Reading a minibinder's interface with a four helix bundle protein

The starting design is an 80-residue minibinder that lays its first two helices against a four helix bundle protein from Bacteroidota.

Target: MDCGHLILSLPTNVVNHAYSAQLIKSSSSVGANYRATRRAKSKADFINKFKIVEEETDESLFFLELIVEFNKEKRDKIAILYKEGEEILKIIVASLKTLRK

Starting design: MPKLSEKAYKFLLRVLPLMFESGDEDVRKSGIELLREFAKEYPPQVVDLVKEVKGITPSEEEEIKKIVEKAKKRIEEENQ

Computed backbone of the complex, before any changes:
């Protein structure tokens, strides 16, 4: 959720603009689909919602990897966000593992 | 001892009530197993988290107490 602050801090250029737009989209979709899990009522419904959150979280991590290659001076800030995303992904993956058994 | 970030801790605090409060028994059991897995890796934070989590039923309380007790033992072993 701190991706907006990172994006506002980046230099304006074509590469940062393209990757930032994709990062905003994927990170916003994570939030929206997470909120939808509040309405889940069955095991299958939970699995579907968490799969979408997993995919969008992984996509956000991918775009952070791309952004760092072109903004190495922001590496420490990006590394914090990346670690947080990995921990969230770990929770989602573990949740899916327990649900699919 | 590894530590979850504050954001990941808060995310887990949101996920567990969703699973514990589910009407589906399999989802509730999955929530307990998730807590058990994280108690092995992050014992101090799981001990704290259990104090804040909502939606625990009496049947879940006994299993969660066992998880917390094992987590407390892991904390003591680490301090030795």
């Amino acid at each position: 959720m701190d991706c907006g602050h990172l994006i506002l801090s980046l230099p304006t250029n074509v590469v940062n603009h393209a990757y930032s737009a994709q990062l905003i989209k994927s990170s916003s979709s994570v939030g929206a689909n997470y909120r939808a899990t509040r309405r889940a009522k069955s095991k299958a419904d939970f699995i579907n919602k968490f799969k979408i959150v997993e995919e969008e979280t992984d996509e956000s991590l991918f775009f952070l990897e791309l952004i760092v290659e072109f903004n190495k001076e922001k590496r420490d800030k990006i590394a914090i966000l990346y670690k947080e995303g990995e921990e969230i992904l770990k929770i989602i993956v573990a949740s899916l593992k327990t649900l699919r058994k | 001892m590894p530590k979850l970030s504050e954001k990941a801790y808060k995310f887990l605090l949101r996920v567990l009530p969703l699973m514990f409060e589910s009407g589906d028994e399999d989802v509730r059991k999955s929530g307990i197993e998730l807590l058990r897995e994280f108690a092995k890796e992050y014992p101090p934070q799981v001990v704290d988290l259990v104090k804040e989590v909502k939606g625990i039923t009496p049947s879940e309380e006994e299993e969660i107490k066992k998880i917390v007790e094992k987590a407390k033992k892991r904390i003591e072993e680490e301090n030795q």

In helix 1, binder F11 nestles among target Y34, I88, I91 and I92, while binder L18 and M19 reach target F46 and L99, respectively. Helix 2 runs along target K90 to L99. At the edges, binder S5 hydrogen-bonds to target E87, and binder D24 and D26 engage target K43. All structures and binding effects here are computed, not measured. Each variant is built on the best design so far, called the parent.

Q: How is binding affected by D24G and D26N?

A: Negatively, in the prediction. Binder D24, in a loop, hydrogen-bonds to the backbone of target K43, and binder D26 forms a salt bridge with that lysine. The variant cannot be placed reliably. Lost charge or a floppier loop could be responsible, and the parent stays.

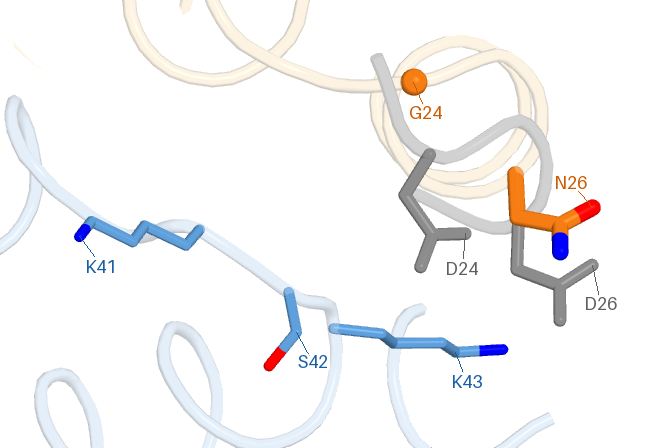
D24G and D26N near target K41, S42 and K43, with old side chains gray, new ones orange and target residues blue. Here and below, any dashes link polar atoms that lie close in one sampled model; the text follows the consensus of the predictions, so the two can differ.

Q: Do A8S and D26H make this a weaker binder?

A: Yes, it is predicted to be weaker, so neither is kept. Binder A8 rests against target E87. Serine makes that spot more polar, while histidine removes the negative charge facing target K43. Without a dependable pose, the cause remains open.

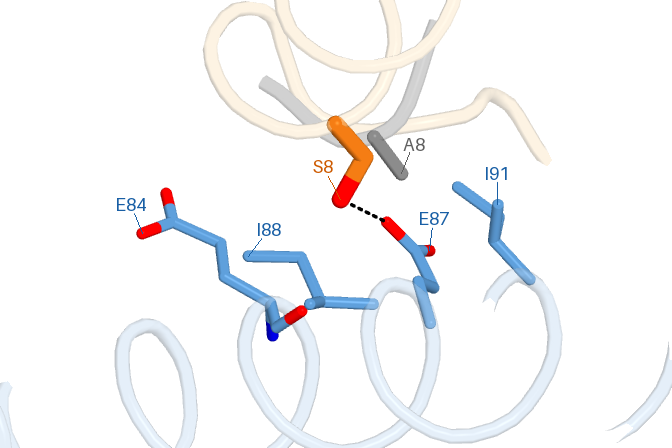
A8S beside target E84, E87, I88 and I91.

Q: Is M19F with E33D a gain, a loss or neutral for binding?

A: A predicted gain, and the new parent. Binder M19 touches only target L99, whereas F19 also reaches target F46, F50 and S95, suggesting that the ring fills a largely hydrophobic patch. Binder D33 keeps its predecessor's contact with target T98. The pair succeeds even though binder D24 and D26 lose their bonds to target K43.

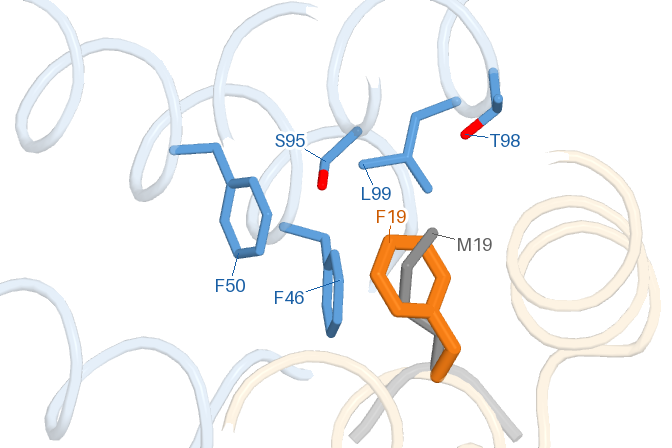
M19F among target F46, F50, S95, T98 and L99.

Q: What do S5A and K7L do to binding?

A: They weaken it greatly in the model and are dropped. Alanine lacks the hydroxyl that binder S5 offers target E87, and leucine cannot reproduce the salt bridge from binder K7 to target D2. Either loss could matter, and no clear bound arrangement emerges.

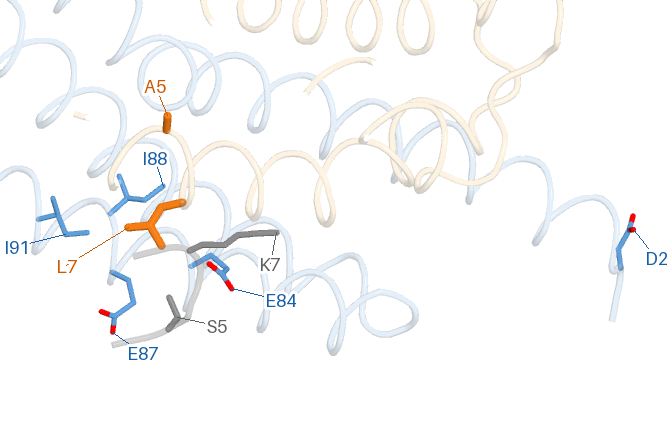
K7L and S5A near target D2, E84 and E87.

Q: Might S5K with F19L weaken the binder?

A: Yes, by a wide predicted margin, so the parent stands. Lysine replaces the short serine bonded to target E87, and leucine replaces the ring against target F46 and F50. Both sites may fit less well, though the variant's placement is uncertain.

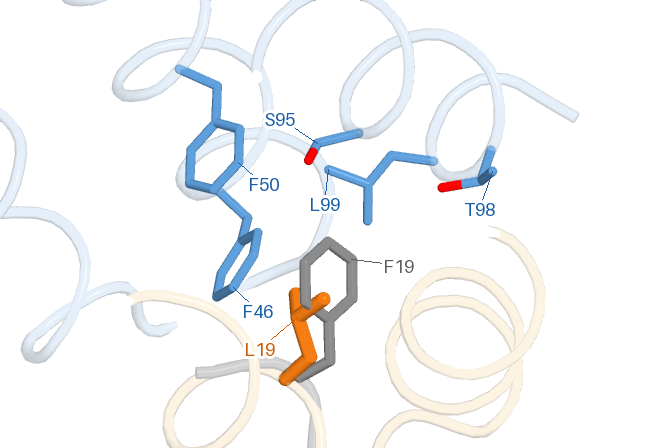
F19L, laid onto the parent's pose, with target F46, F50, S95 and L99.

Q: How would you label K7Q with L18D: gain, loss or neutral?

A: Gain, by prediction, and both carry forward. Binder L18 lies against target Y34, T37, R38, F46 and F50. Aspartate still touches F46, but adds a hydrogen bond to target Y34 and a salt bridge to target K49, so an acid plausibly suits this positively charged rim. Binder Q7 stays against target E84 while giving up the salt bridge to target D2.

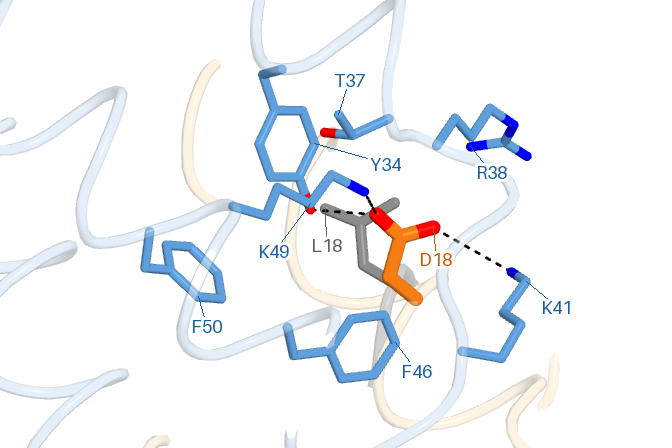
L18D with target Y34, R38, F46 and K49.

Q: How does binding respond to L35I?

A: Hardly at all in the model, and the parent is retained. Neither side chain at this helix 2 position makes lasting contact with the target. Binder D24 and D26 regain their bonds to target K43, with no evident benefit.

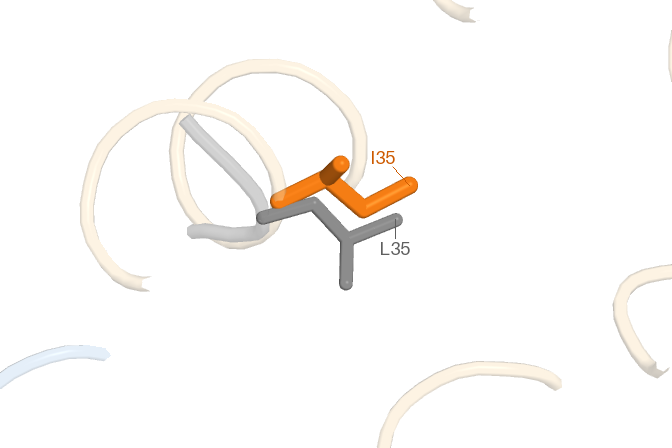
L35I, with no target residue close enough to draw.

Q: Would L12V and R14L leave the binder weaker?

A: Yes, computed binding falls, and both are discarded. Binder V12 still meets target I91. Binder L14 keeps target Y34 and trades target R38 for R35, ending a close approach of positive charges. That relief is apparently not enough; perhaps the smaller valine covers I91 less well.

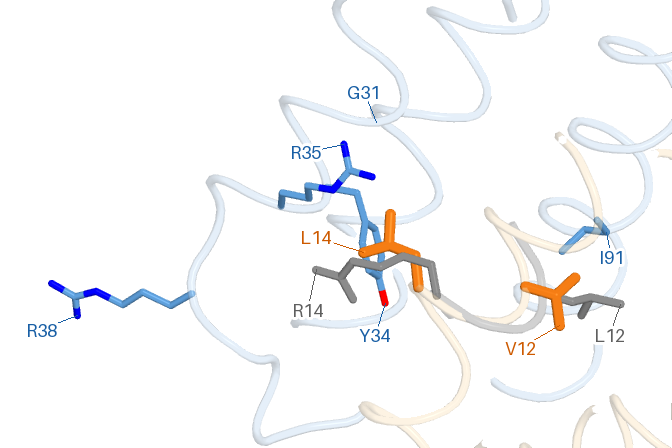
R14L and L12V with target Y34, R35, R38 and I91.

Q: Gain, loss or neutral: which describes D18I with S22L?

A: A large predicted loss, leaving the parent in place. Isoleucine cannot make the polar bonds from binder D18 to target Y34 and K49, which may explain why no trustworthy pose appears. Binder S22 has no regular target partner, but leucine could also disturb its loop.

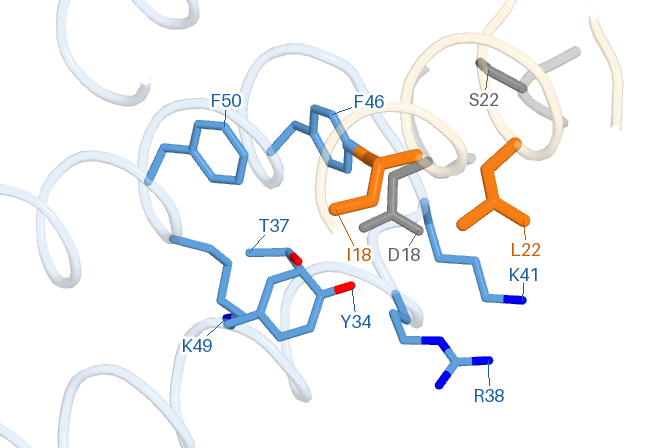
D18I and S22L near target Y34, F46 and K49.

Q: How do A8S and Y42R affect binding?

A: Very negatively, as modelled, so they go no further. Binder S8 adds a hydrogen bond to target E87. However, binder Y42 grazes target K90 where R42 finds no stable partner, and binder F38 and E41 both lose K90 too. That disruption may outweigh the new bond.

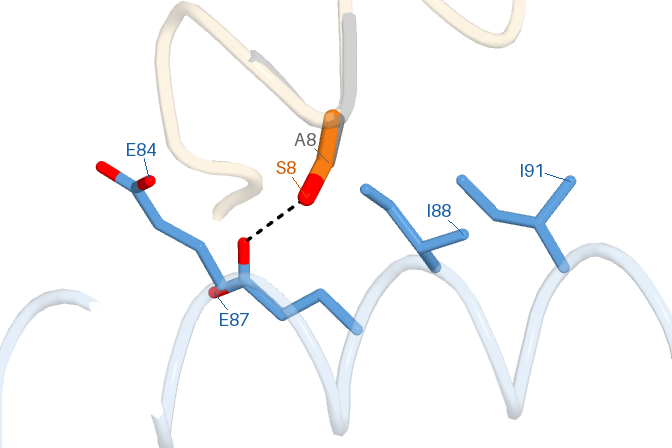
A8S facing target E84, E87, I88 and I91.

Q: Can you tell whether V15Y and F38D weaken binding?

A: They are expected to weaken it severely and are set aside. Binder V15 sits against target Y34 and F50, and binder F38 against target K90 and I91. Tyrosine may crowd the first site, and aspartate may bury a charge at the second, but there is no reliable pose to check.

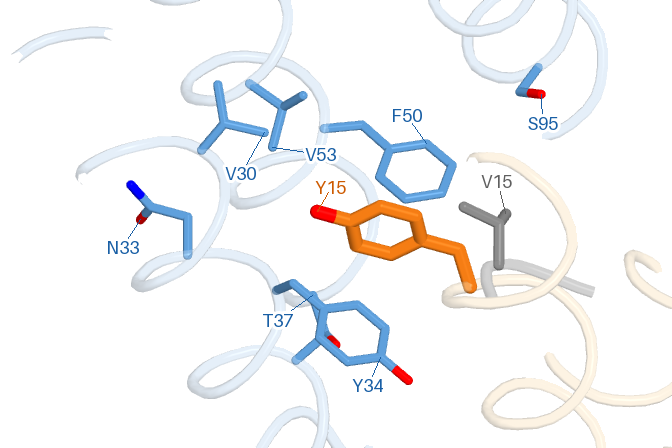
V15Y among target Y34, T37, F50 and V53.

Q: Does M1S count as a gain, a loss or neutral?

A: A computed gain, making this the parent. Neither methionine nor serine at the binder's N-terminus holds on to the target. Elsewhere, binder R14 loses its packing against target R38, but the contacts do not clearly explain the improvement.

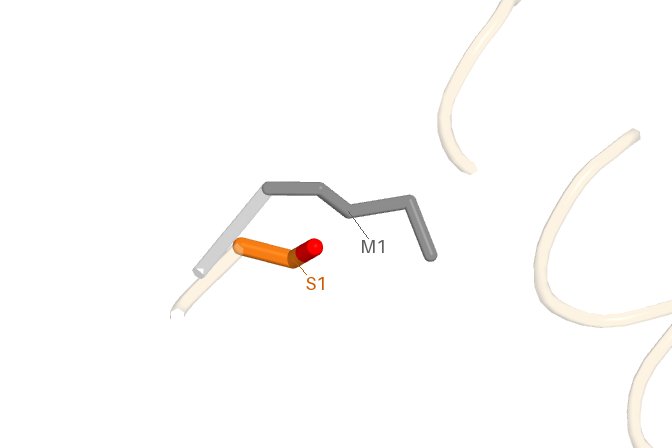
M1S, with no target residue near enough to show.

Q: What happens to binding with F19M?

A: It declines in the prediction, so F19 stays. Methionine retains target F46 and L99 but loses target F50 and S95, and binder D33 loses a salt bridge to target K101. This reversal isolates position 19 and supports the idea that the broad ring fills the patch better.

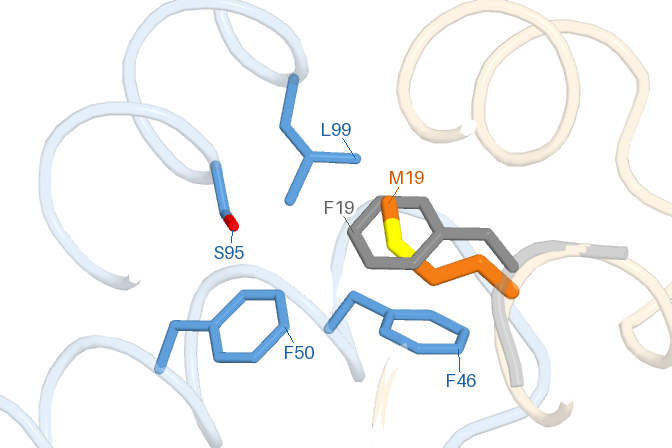
F19M with target F46, F50, S95 and L99.

Q: Is the binder weaker when F19M comes with K70E?

A: Yes, far weaker in the model, and the parent is unchanged. Binder M19 now only brushes target F46 and L99. The drop exceeds that of F19M alone, implicating K70E, yet this helix 4 position has no persistent target contact before or after. Its effect may be indirect.

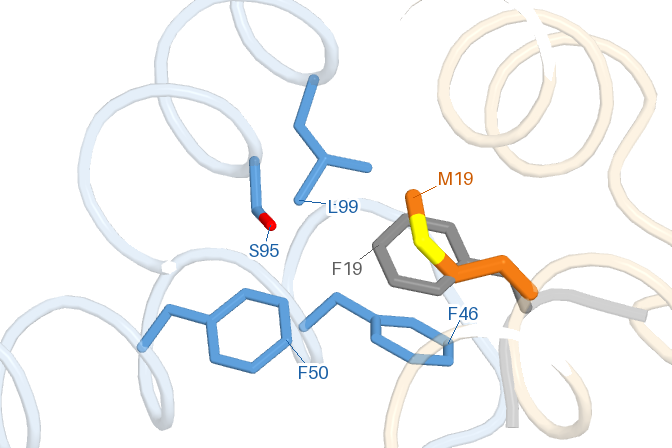
F19M beside target F46, F50, S95 and L99.

Q: Which label fits Q7S with D48E: gain, loss or neutral?

A: Neutral, as predicted, so neither is adopted. Binder S7 keeps the contact with target E84 and adds a hydrogen bond to the backbone of target M1. Binder position 48, in helix 3, remains without a steady partner. An extra hydrogen bond need not improve a design.

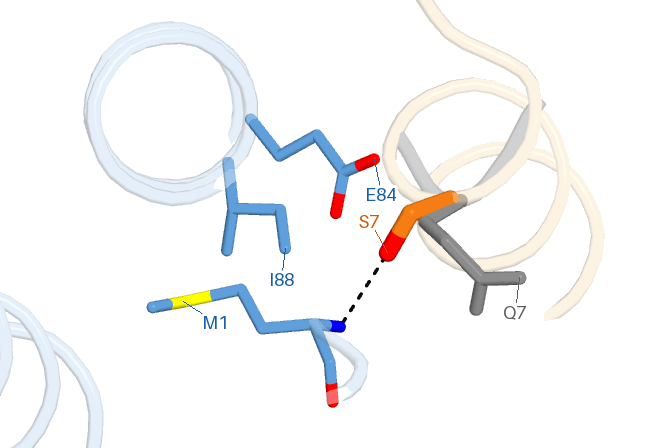
Q7S with target M1, E84 and I88.

Q: How is binding changed by L4H and R14Y?

A: It is predicted to fall sharply, and the parent remains. Binder L4 leans on target E87, and binder R14 on target Y34. Rigid rings may fit these spots poorly, but the variant's position is too uncertain to say.

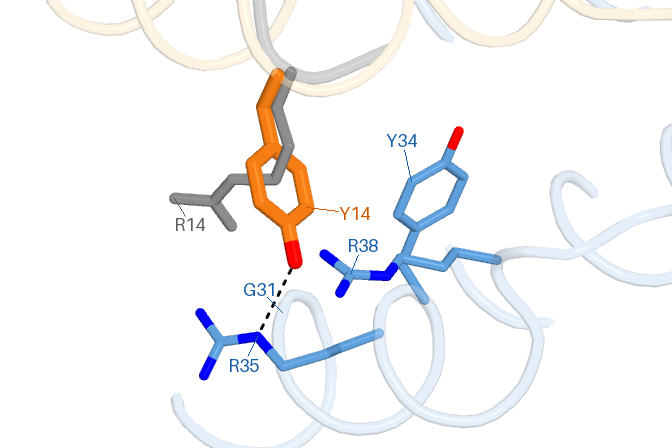
R14Y near target G31, Y34, R35 and R38.

Q: Would you expect S5K and Y42Q to give a weaker binder?

A: Yes, a much weaker one by computation, so both are rejected. Binder S5 and Y42 hydrogen-bond to target E87 and K90, respectively, and no convincing pose survives their replacement. Every variant altering either residue fares badly, though always with a second substitution present.

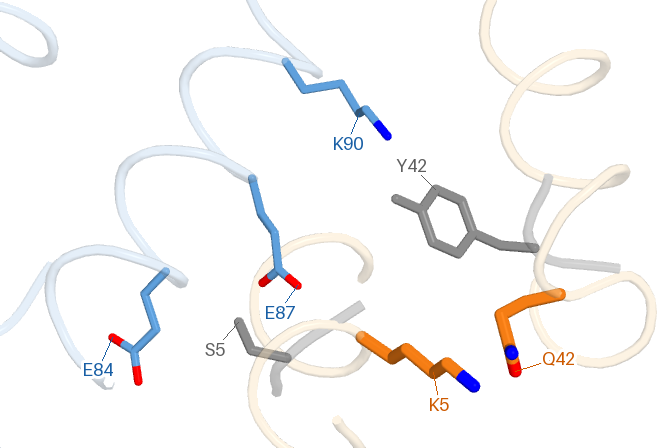
S5K and Y42Q, laid onto the parent's pose, with target E84, E87 and K90.

The best design carries M1S, K7Q, L18D, M19F and E33D. It is predicted to bind far better than the start, with a confidently modelled interface.

Final design: SPKLSEQAYKFLLRVLPDFFESGDEDVRKSGIDLLREFAKEYPPQVVDLVKEVKGITPSEEEEIKKIVEKAKKRIEEENQ

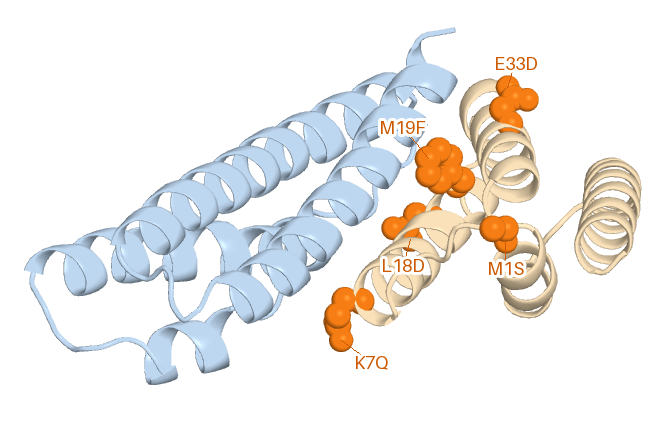
The final complex, with the target pale blue, the binder pale orange and side chains that differ from the start as orange spheres.

For this target, the predictions favor a hydrophobic center with polar edges. The clearest preference is phenylalanine over methionine at binder position 19, against target F46, F50, S95 and L99. Nonpolar binder F11, L12, V15, V27 and F38 complete the center. Serine at binder position 1 also helps, for unclear reasons.

With less certainty, since the evidence comes from paired substitutions, the predictions favor aspartate at binder position 18 beside target Y34, serine at binder position 5 beside target E87, and tyrosine at binder position 42 beside target K90. Binder position 7 appears to accept glutamine or serine. They argue against removing those edge hydrogen bonds, giving up the ring at binder position 19, or combining extra bulk at binder position 15 with a charge at 38.